# Minibinder design against pyridoxamine 5'-phosphate oxidase

The target is a bacterial pyridoxamine 5'-phosphate oxidase.

Target sequence: MSLLDADALPTPYDIWALWSRATVDTRSPFRTPTIATVGLDGTPEARTVVLRDAQQAERRLVLHSDSRAGKVRALRRHPTLAWHFWNPRHRLQVRASGPARLHRIGPVVDTAWAALSVHQQRTYAASPAPGTPLEAPGDGLPDLELAASGRDHFCVIEGIIQRIDILQLRRGGHRRCVLQWVGSEWTTRWVVP

Starting binder: MVKEALKILLEKGGANSHIRFVLEIVEEMMDEGDEEALNKHIAKLLQENPVFKAFVDSELAAQ

All structures and effects on binding described here are computational predictions, and none has been confirmed by experiment.

## Helix 3 and the turn into helix 4

The first candidate is E48->D + P50->V. The binder's E48, in helix 3, grazes target Y13, S20, A54, Q55 and Q56, while P50, in helix 4, rests against Y13. The variant's predicted affinity is about unchanged, and the starting binder remains the working design. D48 brushes only target A54 and Q56, and V50 keeps the Y13 contact. The light contacts lost at 48 probably matter little, and valine seems able to cover the tyrosine much as proline does.

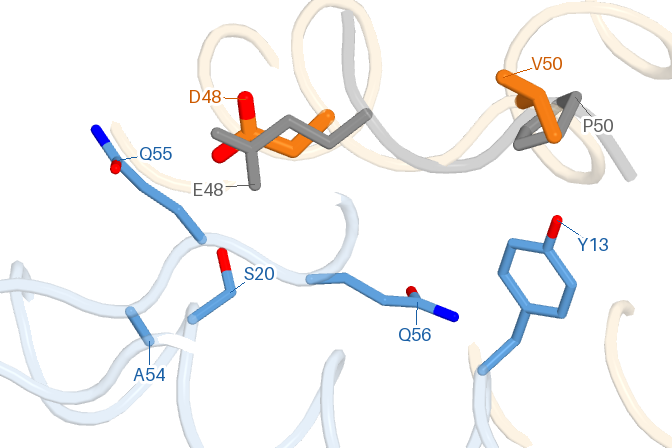
E48->D + P50->V near target Y13, S20, A54, Q55 and Q56, with old side chains in gray, new ones in orange and target residues in blue. Only one of the repeated predictions is pictured each time, with dashes for its possible hydrogen bonds; the text counts only contacts that most of the models share.

N49->F replaces a binder loop residue that lies against target Y13. Modelled binding holds steady, so the mutation is not kept. F49 reaches target W16, A17 and S20 as well as Y13, and binder E32 gains a salt bridge to R89. However, P50 leaves Y13, E32 stops leaning on target R27, and binder D34 comes near the like-charged target D25. The gains and losses may cancel.

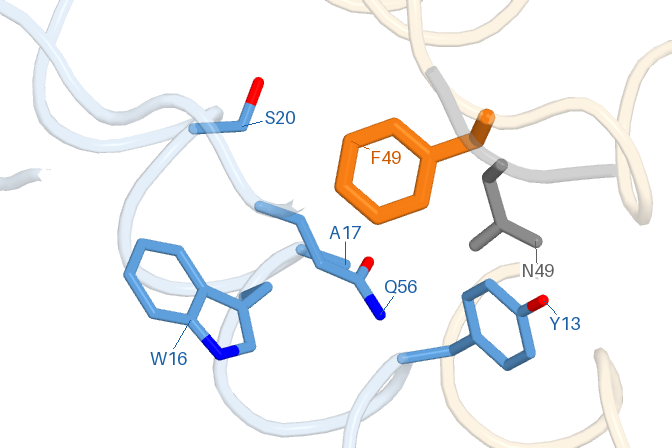
N49->F beside target Y13, W16, A17, S20 and Q56.

K40->P + N49->L changes the same loop residue along with binder K40, which sits against target V24. This form is predicted to perform far worse than the working design and is dropped. It cannot be placed reliably on the target. Proline lacks the backbone NH that a helix needs, so disruption of helix 3 is a plausible cause, though the leucine's share is unknown.

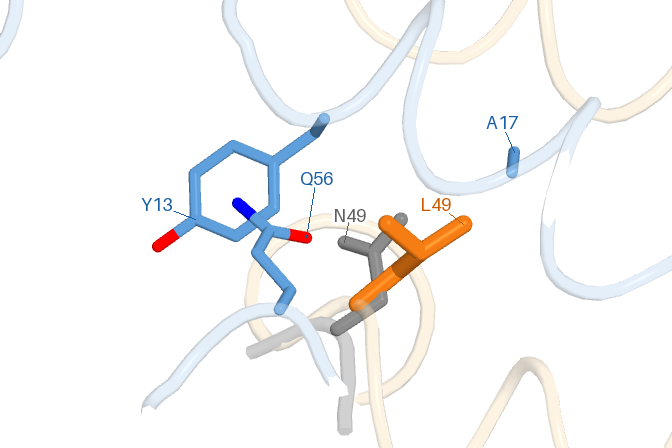
N49->L, with the variant overlaid on the earlier pose, near target Y13, A17 and Q56.

## Where helices 2 and 3 meet the target helix

I25->M + L45->W alters two hydrophobic binder residues. I25, in helix 2, contacts target A17, L18 and R21, and L45, in helix 3, also meets A17. Predicted affinity falls sharply, and the pair is discarded. No dependable bound arrangement emerges. Tryptophan may be too bulky for the space over A17, or flexible methionine may fit less well than isoleucine.

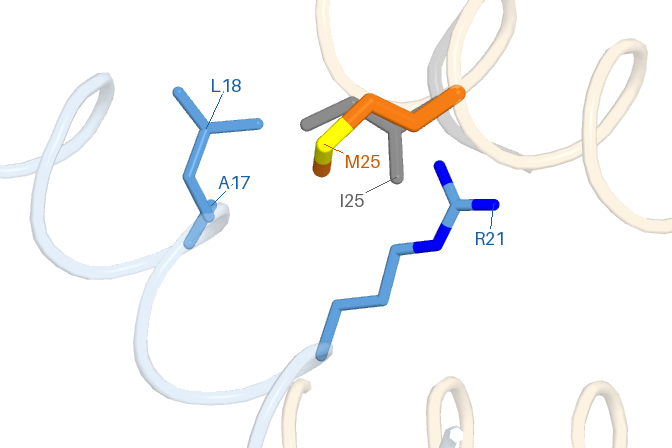
I25->M with target A17, L18 and R21.

I25->A on its own shortens the side chain facing target A17, L18 and R21. Binding is computed to worsen, and I25 stays. Alanine only skims R21, and a new contact between binder H18 and target P10 does not make up the difference. The larger side chain is probably needed to fill this nonpolar patch.

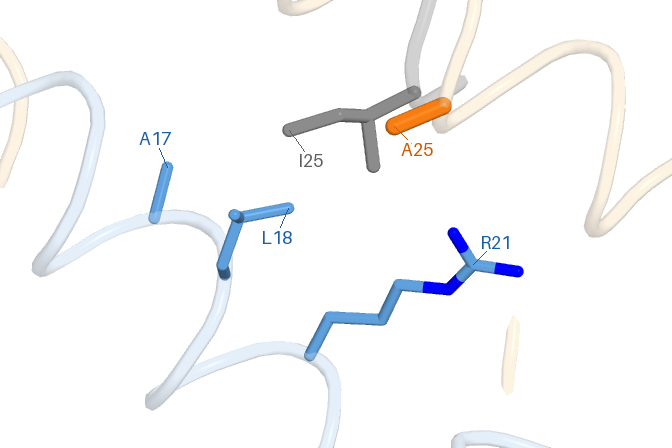
I25->A opposite target A17, L18 and R21.

The binder's E28, also in helix 2, forms salt bridges with target R21 and R89 and both touches and hydrogen-bonds to H90. The E28->D form is expected to bind far more weakly than the working design and is set aside. D28 keeps the R21 bridge and touches target M1, but loses R89 and H90. Because the charge is the same, the likely problem is reach: aspartate is one methylene shorter.

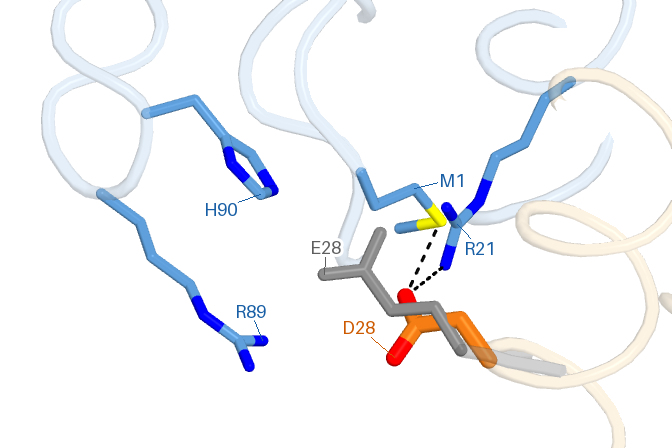
E28->D among target M1, R21, R89 and H90.

E24->D + E48->T changes binder E24, which lies against target M1, and E48, with its glancing contacts around target Y13, S20 and A54 to Q56. Predicted affinity increases, and this candidate becomes the working design. D24 still meets M1, T48 brushes S20, Q55 and Q56, and binder K44 loses its hydrogen bond to the target's A54 backbone. These contacts do not explain the gain, and neither mutation can be credited alone.

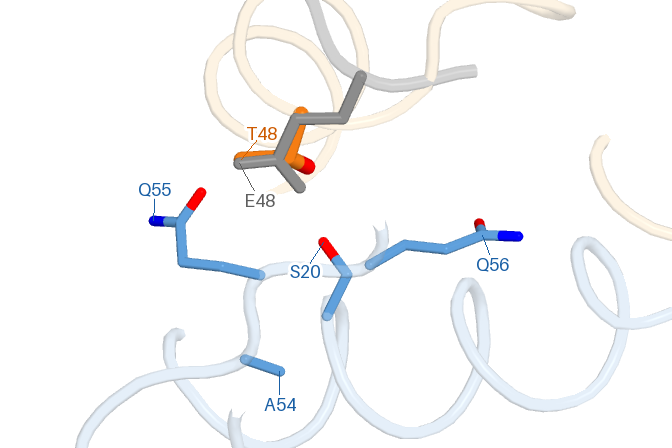
E48->T near target S20, A54, Q55 and Q56.

F21->L + I25->L puts leucine at two positions on helix 2. In the working design, binder F21 covers target M1, L3, D14 and L18, while I25 contacts M1, A17, L18 and R21. Modelled binding deteriorates severely, with no trustworthy placement of the binder, and both original residues stay. Leucine is also hydrophobic, which suggests that shape matters at one or both sites, whether the broad ring at 21 or the branching at 25.

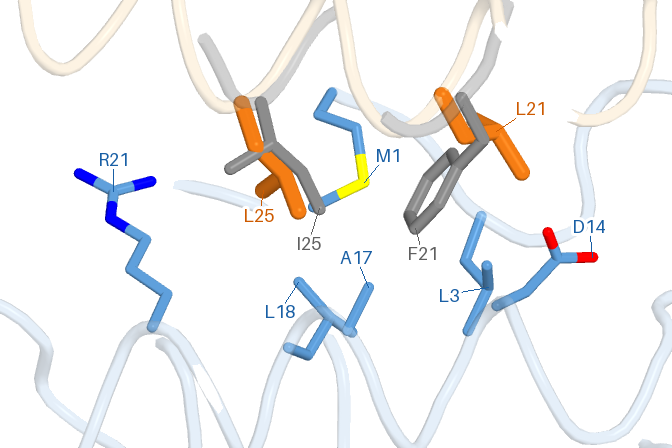
F21->L + I25->L against target M1, L3, D14, A17, L18 and R21.

## Charged and aromatic contacts

K44->H + E59->Q changes binder K44, which touches target S20 and forms a salt bridge with D53, and E59, in helix 4, which has no lasting target contact. This form is predicted to bind less well than the working design and is not kept. H44 hydrogen-bonds to target S20, D53 and the A54 backbone, and binder H41 gains a bond to the R21 backbone. Q59 remains out of contact. Histidine is mostly neutral, so the new bonds may not repay the lost salt bridge, although an effect of Q59 cannot be excluded.

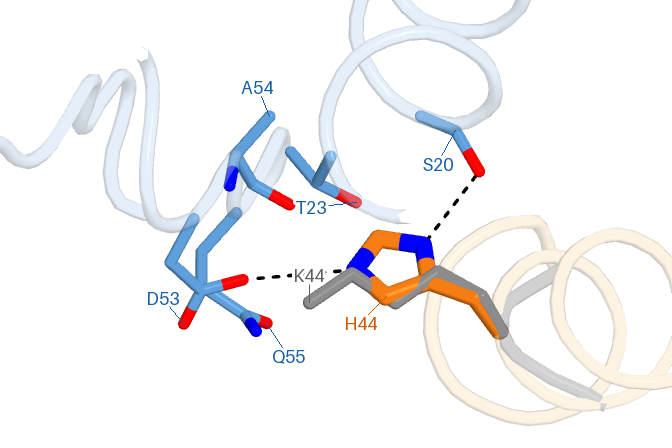
K44->H beside target S20, T23, D53, A54 and Q55.

F21->V + E28->D replaces the binder's ring over target M1, L3, D14 and L18 and the glutamate that engages R21, R89 and H90. Predicted affinity drops steeply, and the working design stands. V21 reaches only L3 and D14, and binder I25 loses M1. D28 bridges both arginines this time but again misses H90. E28->D was already very costly alone, so the valine's contribution is uncertain.

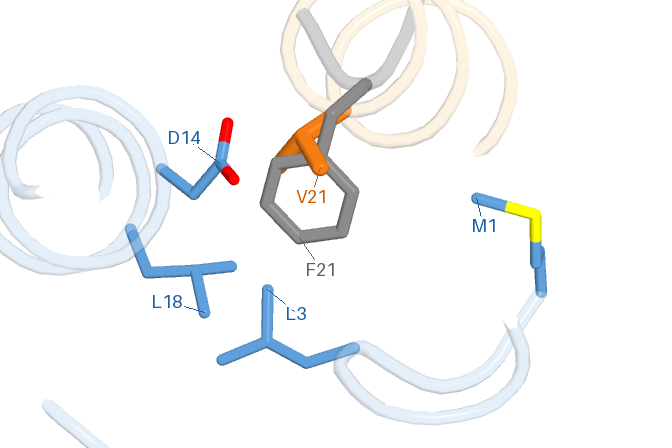
F21->V with target M1, L3, D14 and L18.

H18->Q + E32->P alters both ends of the contact face of helix 2. Binder H18 touches target Y13 and hydrogen-bonds to D14. E32 forms a salt bridge with R21, sits near the like-charged D25, and meets R27 through packing and a backbone hydrogen bond. Binding is computed to be much poorer, and the pair is dropped. The complex has no reliable arrangement. Proline removes the charge and may distort the helix, while glutamine gives up the ring against Y13, and either could be responsible.

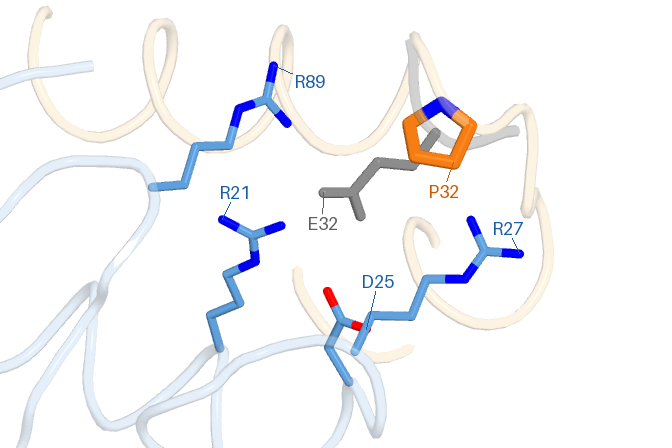
E32->P, with the variant overlaid on the earlier pose, near target R21, D25, R27 and R89.

## The rim and the face of helix 3

N49->S shortens the binder loop residue, which in the working design only grazes target Y13. This form is expected to perform worse, so N49 stays. Serine grazes Y13 too, leaving no clear explanation in the contacts. Since phenylalanine was tolerated earlier, asparagine itself does not appear essential.

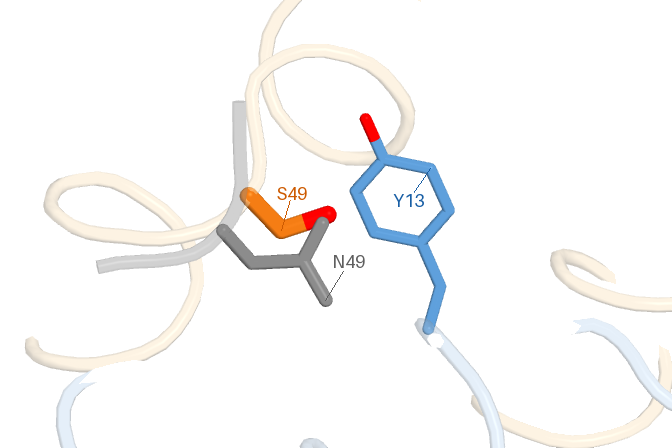
N49->S next to target Y13.

I19->Q changes a helix 2 residue that makes no consistent contact with the target. Predicted affinity decreases, and the mutation is left out. Q19 does not engage the target either, although binder K44 recovers its bond to the A54 backbone. Isoleucine may help hold the binder's own helices together, but the interface offers no evidence for this.

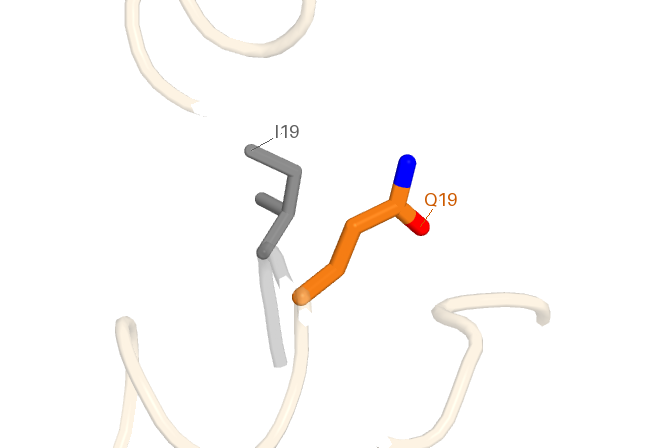
I19->Q, with no target residue close enough to be drawn.

A15->K replaces a helix 1 residue that also has no regular partner on the target. Modelled binding improves, and K15 joins the working design. The lysine forms no persistent target contact. An effect on the binder's overall charge or local shape is possible, but the cause remains open.

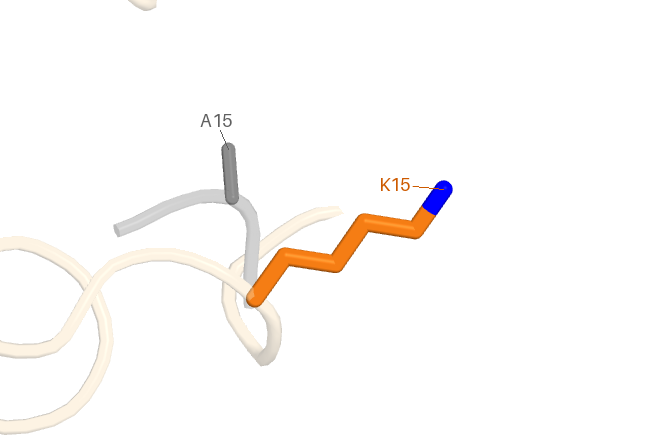
A15->K, with no target residue near enough to appear.

H41->Y + L45->M changes neighbors on the face of helix 3. Binder H41 lies against target S20 and R21, and L45 against A17. This form is predicted to outperform the working design, and both mutations are carried forward. Y41 keeps S20 and R21, extends to V24 and hydrogen-bonds to the A17 backbone, while M45 retains the A17 contact. Tyrosine's longer reach and hydroxyl offer a plausible explanation, but the methionine may contribute too.

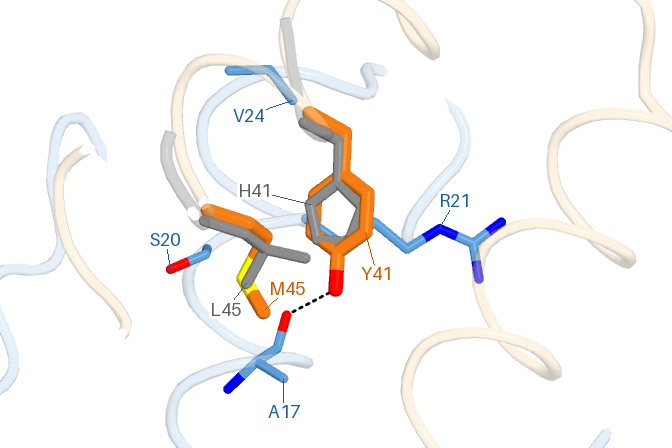
H41->Y + L45->M facing target A17, S20, R21 and V24.

## What the target wants from a binder

The best design overall carries A15->K + E24->D + H41->Y + L45->M + E48->T. It is predicted to bind far better than the starting binder, and its interface is modelled with confidence.

Final binder: MVKEALKILLEKGGKNSHIRFVLDIVEEMMDEGDEEALNKYIAKMLQTNPVFKAFVDSELAAQ

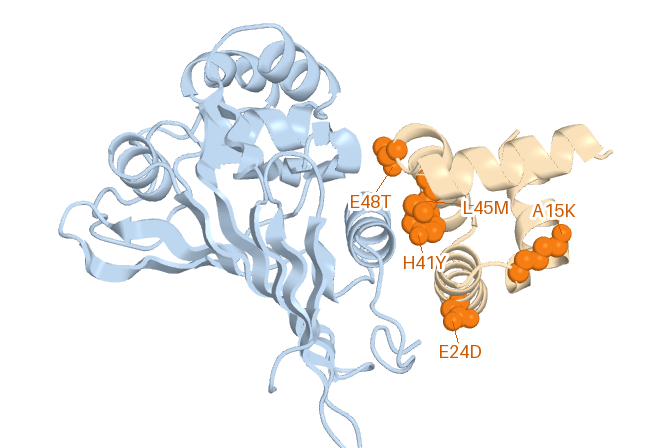
The final complex, with the target in pale blue, the binder in pale orange and the side chains that differ from the start as orange spheres.

The predictions favor a close hydrophobic fit over target M1, L3, A17 and L18, supplied by binder F21 and I25. Alanine at 25 appears too small, and every combination that replaces either residue fares badly. On helix 3 they favor Y41 with M45, spanning target A17, S20, R21 and V24. Target Y13 is covered by binder H18, P50 and V51, with H18 also bonding to D14.

Around this center, the predictions favor long charged side chains. The clearest case is glutamate at binder position 28, which reaches target R21, R89 and H90. E32 against R21 and K44 against D53 are also worth keeping, though both were changed only in pairs. Away from the main contacts, the favored choices are K15, I19 and D24 with T48, for reasons the interface does not reveal.

The predictions argue against aspartate at 28, glutamine at 19 and serine at 49, and, less directly, against proline at 32 or 40 and tryptophan at 45. Added contacts, as with F49 or H44, do not by themselves ensure better predicted binding.